The binder covers a surface of the RNA-binding protein KhpA, from the Terrabacteria group, where helices and a glycine-containing loop lie beside the exposed edge of a β-sheet. All structures and binding effects here are computed predictions, with no experiments behind them.

Target: MSSIAAESKSISGLLEYLIKSLVDDPESVTITEVERPDITVYEVRVAPGDLGRIIGKQGRVVNALRTVARAAARGERRVQVEVISDAS

Starting nanobody: DVQLVESGGGLVQAGGSLRLSCAASGFTFDDYWMYWGRQAPGKGREWVSGIGSDGDVTAYASSVKGRFTISRDNAKNTLYLQMNNLKPEDTALYYCARQIDDDADFGNHDGFHWGQGTQVTVSS

Here is the predicted structure of the unmutated complex.
């Protein structure tokens, strides 16, 4: 596996894999990585009908996804997860 | 009783800004994701934004991403929506909401506790 690109794609790829297993419409799942000076934001796009599944009861599912992303980053930078839903 | 009271709406010109507030009571605010929804005239209610209990995770409808910022102050039991670069299409009654069930279908309004709403009108 290649170096830097593989690491970035590994976190996004891991999130994509997990999210696709949780939703009803895995083909609508997109992960976009946004690099900022002190933080990496993973923008998660899902179909509107899957938003509740990704958030989960009291945010348990999305908080777990954030924890996994932070662990994969190994504390090297701050990680944020942002969910984007197209239309109601 | 869960109570959600929105304020801060008004009439604003396109390109302008407003900050909405939602005062919450009757539940442990810090334990819940909180949401904003809106309903334009003649349309169904759509969700706008959501924020995790600690403020660490946010969600946005793509139509408002980059223009609206959700936030919360857990010490004041208050939810906020900063709305910038407002467009006539943002004209709607804006509602604060808390999820009732753990499988939130945002098209199913019965899955949320809703406030009474605050009107935002954006003139061109």
């Amino acid at each position: 596996m290649s170096s830097i690109a593989a690491e970035s794609k590994s976190i996004s790829g891991l999130l994509e894999y997990l999210i696709k297993s949780l939703v009803d419409d895995p083909e609508s799942v997109t992960i976009t990585e946004v690099e900022r000076p002190d933080i990496t934001v993973y923008e998660v796009r899902v179909a509107p009908g899957d938003l509740g599944r990704i958030i989960g009861k009291q945010g348990r599912v999305v908080n777990a996804l954030r924890t996994v992303a932070r662990a994969a980053a190994r504390g090297e930078r701050r990680v944020q997860v942002e969910v984007i839903s197209d239309a109601s | 009783d869960v109570q959600l009271v929105e304020s801060g709406g008004g009439l604003v010109q396109a390109g302008g800004s407003l900050r909405l507030s939602c005062a919450a009571s009757g539940f442990t605010f810090d334990d819940y994701w909180m949401y904003w929804g809106r309903q334009a005239p003649g349309k169904g209610r759509e969700w706008v934004s959501g924020i995790g209990s600690d403020g660490d995770v946010t969600a946005y409808a793509s139509s408002v991403k980059g223009r609206f910022t959700i936030s919360r102050d857990n010490a004041k039991n208050t939810l906020y929506l900063q709305m910038n670069n407002l467009k006539p299409e943002d004209t709607a009654l804006y509602y604060c909401a808390r999820q009732i069930d753990d499988d939130a279908d945002f098209g199913n309004h019965d899955g949320f506790h809703w406030g009474q709403g605050t009107q935002v009108t954006v003139s061109s």

Numbering runs sequentially along each chain, not by an antibody scheme. Every candidate mutates the baseline, the best binder so far.

Q: Would valine in place of Ala59, with tyrosine in place of Phe106, make a stronger or weaker candidate?

A: Far weaker, by prediction. Binder Ala59 in CDR2 rests on target Val83, and binder Phe106 in CDR3 on target Leu51 and Ile55. The candidate has no reliable pose. Added bulk or a polar hydroxyl may disturb these nonpolar contacts, but neither mutation is isolated.

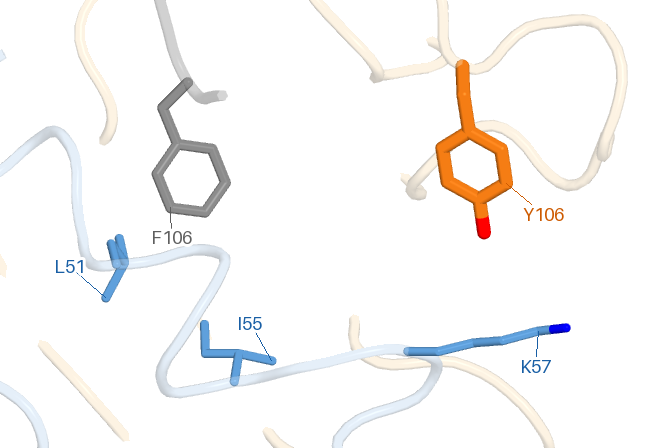
Tyrosine (orange) in place of Phe106 (gray), overlaid on the earlier pose, with target Leu51, Ile55 and Lys57 (blue). Dashes in these pictures mark polar contacts in a single prediction; the text follows the consensus of the predictions, so the two can differ.

Q: What verdict would you give serine in place of Trp33?

A: Unfavourable; predicted binding goes down. This CDR1 tryptophan spreads across target Ile55, Gln58, Gly59 and Val62. Serine is probably too small to cover them, and no dependable pose emerges.

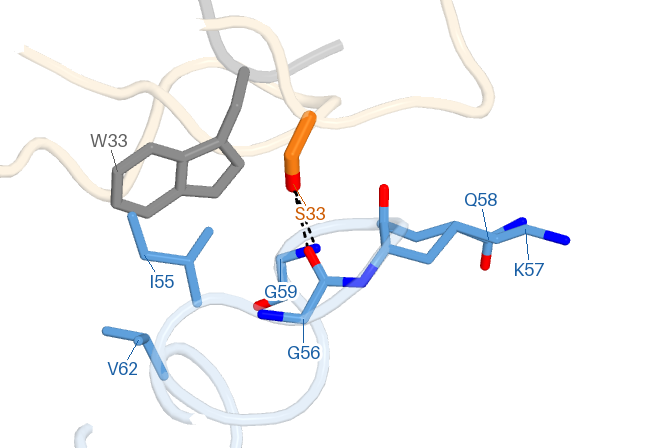
Serine in place of Trp33, with target Ile55 through Gly59 and Val62.

Q: How does aspartate in place of Trp33 affect recognition of the target?

A: Predicted recognition suffers, and the binder's placement is again uncertain. A short, charged side chain seems a poor substitute for a broad ring over target Ile55 and Val62.

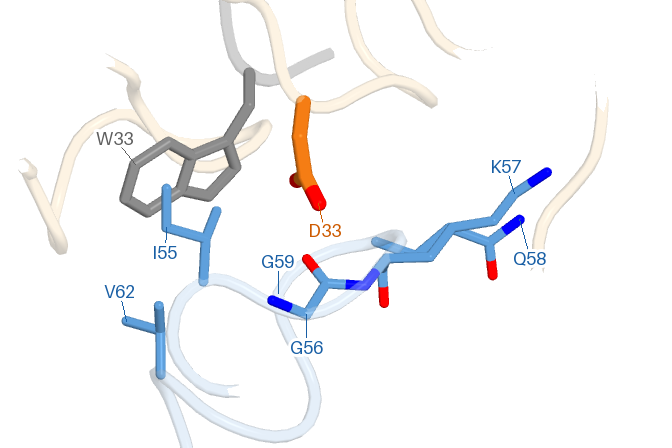
Aspartate in place of Trp33, with target Ile55 through Gly59 and Val62.

Q: Would you expect isoleucine in place of Val57 to destabilise the complex?

A: No, the modelled complex is stabilised. This CDR2 valine meets target Val62, whereas isoleucine also reaches target Asn63 and Arg66. Its extra carbon plausibly fills space along the helix. The mutation joins the baseline.

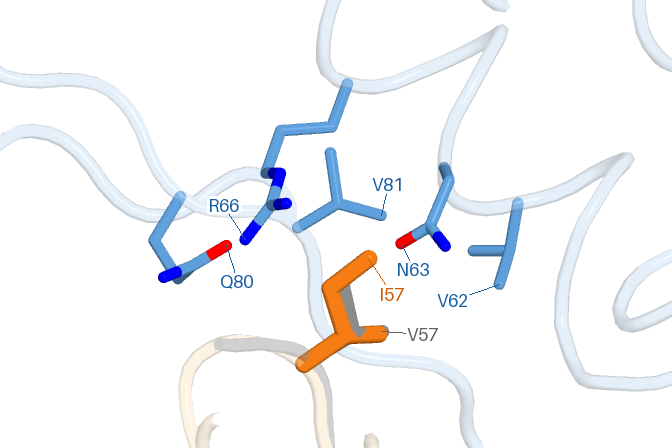
Isoleucine in place of Val57, with target Val62, Asn63 and Arg66.

Q: What happens if we go with asparagine in place of Trp33?

A: Predicted binding gets much weaker, with no trustworthy pose. Asparagine is neutral, so the common problem with serine, aspartate and asparagine is probably the missing ring against the target's helices and loop.

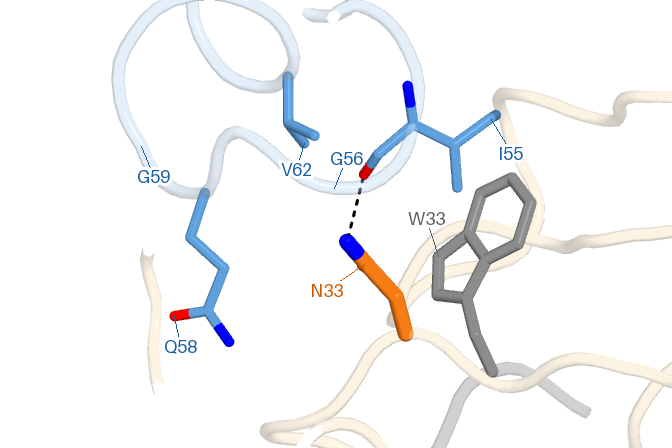
Asparagine in place of Trp33, with target Ile55, Gln58, Gly59 and Val62.

Q: Is leucine in place of His109 predicted to strengthen or weaken binding?

A: Predicted to strengthen it, and the baseline takes it on. Neither residue at this CDR3 position touches the target consistently, and binder Ser62 loses its packing against target Asp86. The contacts do not explain the gain.

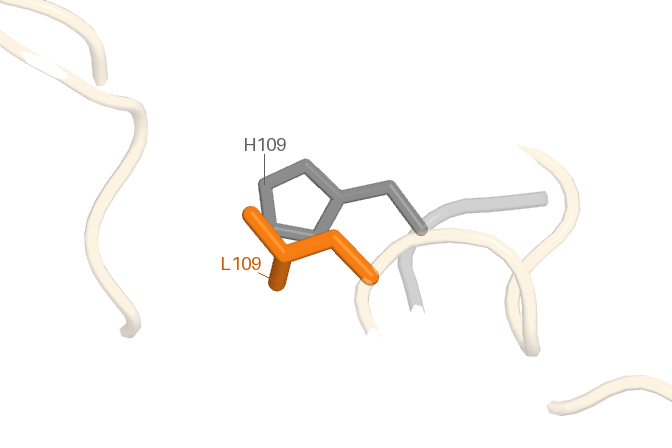
Leucine in place of His109, with no target residue near enough to draw.

Q: Would alanine in place of Gln99 make a stronger or weaker candidate?

A: Neither; it is predicted to be equivalent, so the baseline keeps glutamine. This CDR3 residue only grazes target Gly56, Lys57 and Gln58, so there may be little to lose when alanine withdraws. Meanwhile, target Gln58 trades binder Tyr32 for binder Asp102 as a packing partner.

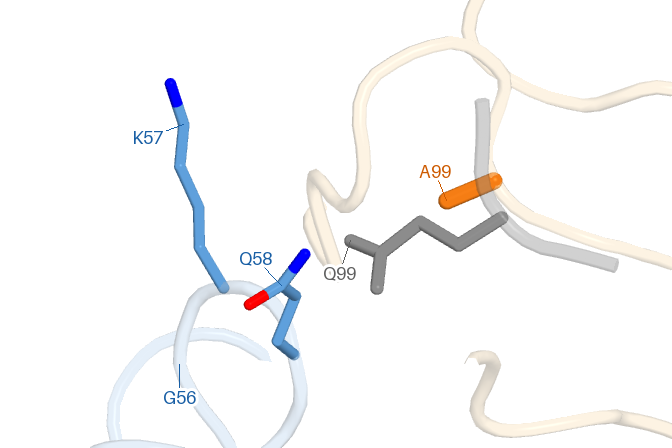
Alanine in place of Gln99, with target Gly56, Lys57 and Gln58.

Q: What verdict would you give valine in place of Ile57, with methionine in place of Asp105?

A: Very unfavourable; predicted binding drops sharply. Valine gives up target Asn63 and Arg66, while binder Asp56 settles against that arginine but loses its backbone hydrogen bond to target Gln80. In CDR3, methionine brushes target Gly52, where aspartate had no lasting contact. The earlier gain from isoleucine suggests that reversing it explains part of the drop.

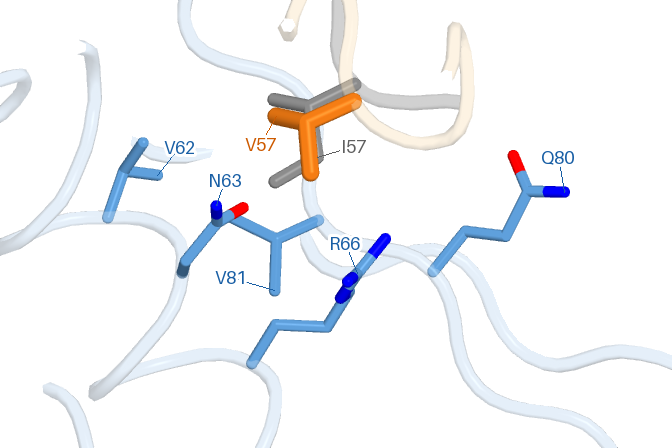
Valine in place of Ile57, with target Val62, Asn63, Arg66 and Gln80.

Q: Can you help me understand how tryptophan in place of Ser53 affects recognition?

A: Predicted recognition suffers greatly. The CDR2 serine has no regular target partner, while tryptophan lies against target Asn63, and binder Ile57 and Thr58 gain contacts with target Val81. However, binder Asp56 loses its hydrogen bond to target Gln80. The bulky ring may win its contact by distorting the loop's fit.

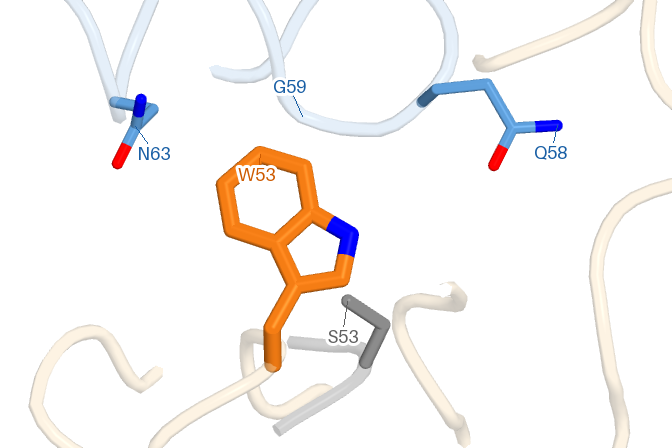
Tryptophan in place of Ser53, with target Gln58, Gly59 and Asn63.

Q: Would you expect valine in place of Ile57, with asparagine in place of Gln99, to destabilise the complex?

A: Yes, the modelled complex is destabilised. Valine keeps target Val62 and Arg66 but again misses Asn63, and the shorter amide skims only target Gln58. New packing by binder Asp56 and Ser62, on target Arg66 and Asp86 respectively, does not appear to compensate. Either mutation could contribute.

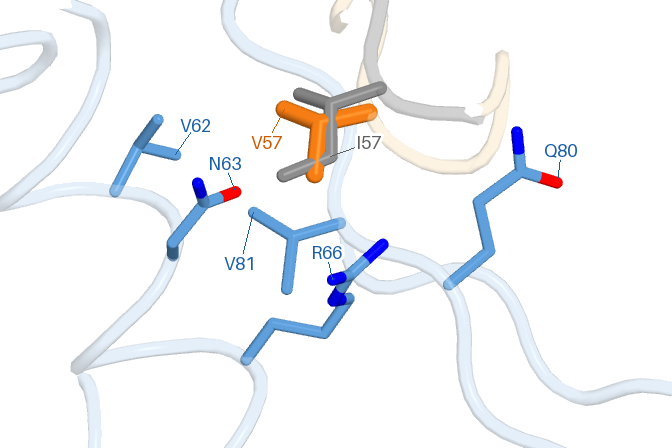
Valine in place of Ile57, with target Val62, Asn63 and Arg66.

Q: What happens with asparagine in place of both Asp31 and Asp56?

A: Predicted binding gets weaker. In CDR1, position 31 stays in faint contact with target Gln58. In CDR2, Asn56 leans on target Arg66, but the salt bridge to it is gone, as is the backbone hydrogen bond to target Gln80. The lost charge pairing is a plausible cause, though it is not tested alone.

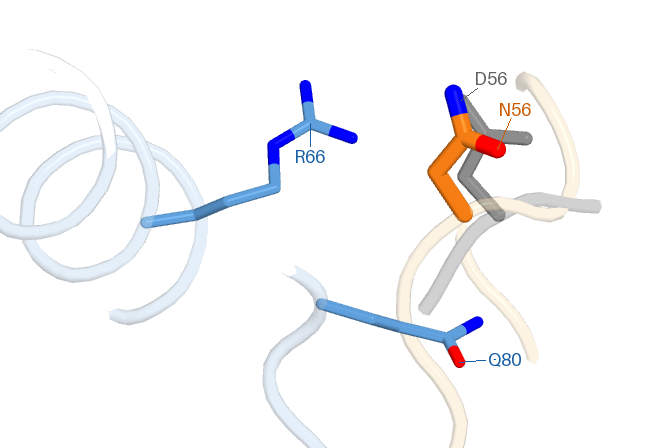
Asparagine in place of Asp56, with target Arg66 and Gln80.

Q: Is proline in place of Tyr32 predicted to strengthen or weaken binding?

A: Neither; predicted binding stays about the same, and the baseline stands. The CDR1 tyrosine rests against target Gln58, which proline scarcely reaches, suggesting that this contact matters little.

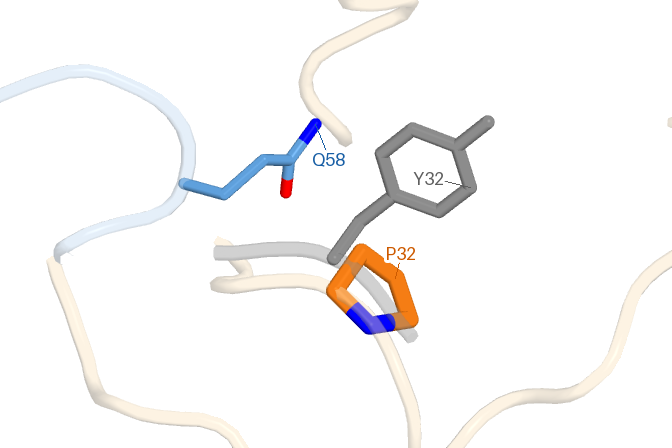
Proline in place of Tyr32, with target Gln58.

Q: Would aspartate in place of Tyr35, with threonine in place of Ala104, make a stronger or weaker candidate?

A: Stronger, by prediction, and both enter the baseline. Light contacts vanish between binder Tyr35 in CDR1 and target Ile55, and between binder Ala104 in CDR3 and target Gly52. Elsewhere, hydrogen bonds appear from the binder's Trp33 backbone to target Gln58, from binder Gln99 to that glutamine's backbone, and from binder Ser62 to the backbone of target Ala87. The benefit therefore looks indirect, and cannot be assigned to either mutation.

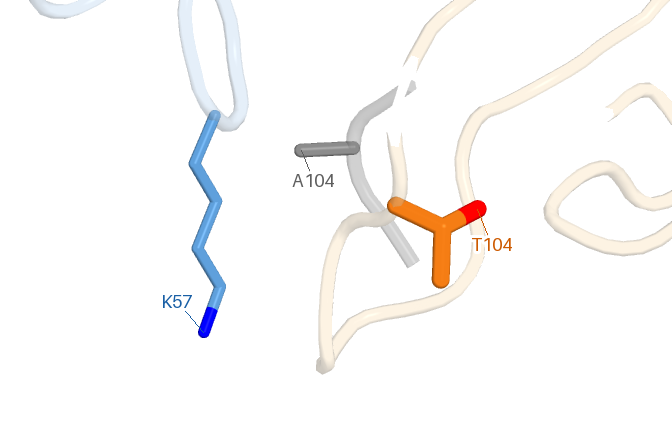
Threonine in place of Ala104, with target Lys57.

Q: On this baseline, what verdict would you give tryptophan in place of Ser53?

A: Very unfavourable; predicted binding falls steeply. Serine still has no steady partner on the target, yet replacing it leaves no reliable pose. A residue without contacts may still need to be small.

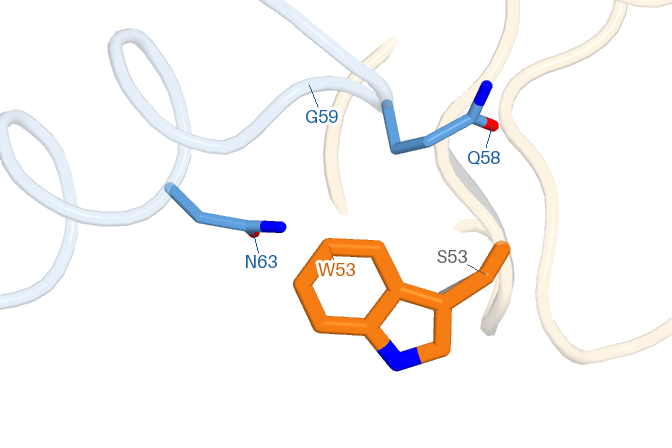
Tryptophan in place of Ser53, overlaid on the earlier pose, with target Gln58, Gly59 and Asn63.

Q: How does recognition respond to tryptophan in place of Ser53, with glutamate in place of Asp105?

A: It is predicted to suffer badly. Neither original residue engages the target steadily, and the candidate cannot be placed with confidence. Tryptophan alone already brings a large loss, and glutamate offers no evident rescue.

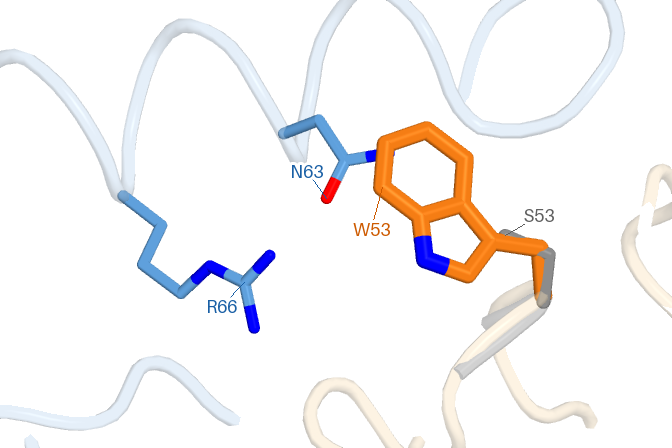
Tryptophan in place of Ser53, overlaid on the earlier pose, with target Asn63 and Arg66.

Q: Would you expect tryptophan in place of Ser53, with tyrosine in place of Phe112, to destabilise the complex?

A: Yes, severely, according to the prediction. Neither position had a steady contact, but in a shifted pose tryptophan covers target Ile55, Gln58 and Gly59, and the CDR3 tyrosine grazes target Arg53. Binder Trp33 loses its hydrogen bond to target Gln58, binder Trp47 its packing on target Ser85, and binder Asp56 its salt bridge to target Arg66. The new ring seems to find room only by displacing the binder.

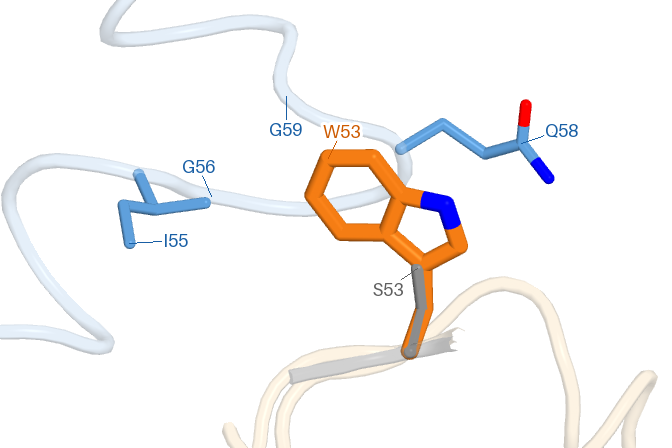
Tryptophan in place of Ser53, with the old binder overlaid on the new pose, beside target Ile55, Gly56, Gln58 and Gly59.

The best design carries aspartate in place of Tyr35, isoleucine in place of Val57, threonine in place of Ala104 and leucine in place of His109. It is predicted to bind far better than the starting nanobody.

Final sequence: DVQLVESGGGLVQAGGSLRLSCAASGFTFDDYWMDWGRQAPGKGREWVSGIGSDGDITAYASSVKGRFTISRDNAKNTLYLQMNNLKPEDTALYYCARQIDDDTDFGNLDGFHWGQGTQVTVSS

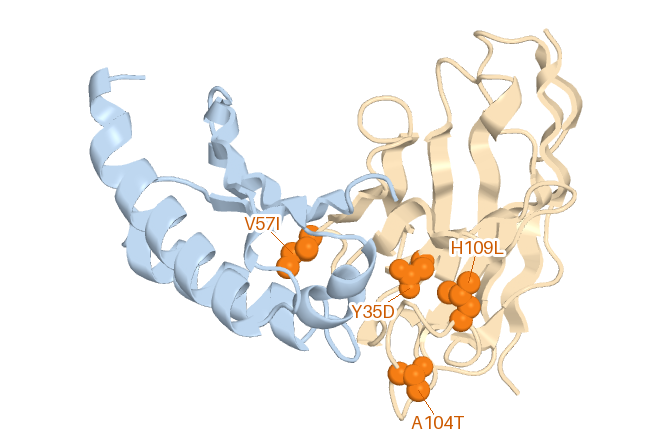
The whole final complex, with the target pale blue, the binder pale orange and the changed side chains as orange spheres.

Against this target, the predictions favour a binder that pairs with the sheet edge, through backbone hydrogen bonds from its Thr58, Tyr60 and Ser62 to target Val83 and Ser85. Binder Lys65 adds salt bridges to target Glu43 and Glu82, though none of these four binder positions is tested by mutation.

Over the helices and loop, they favour a broad aromatic ring at binder position 33 and isoleucine over valine at 57. Paired mutations suggest, less firmly, keeping the binder's acidic Asp56 opposite target Arg66, its small Ala59, its nonpolar Phe106, and its Asp35 together with Thr104. Binder Leu109 is also preferred, for reasons the contacts do not reveal. The clearest things to avoid are small polar residues in place of Trp33 and the bulk of tryptophan in place of Ser53.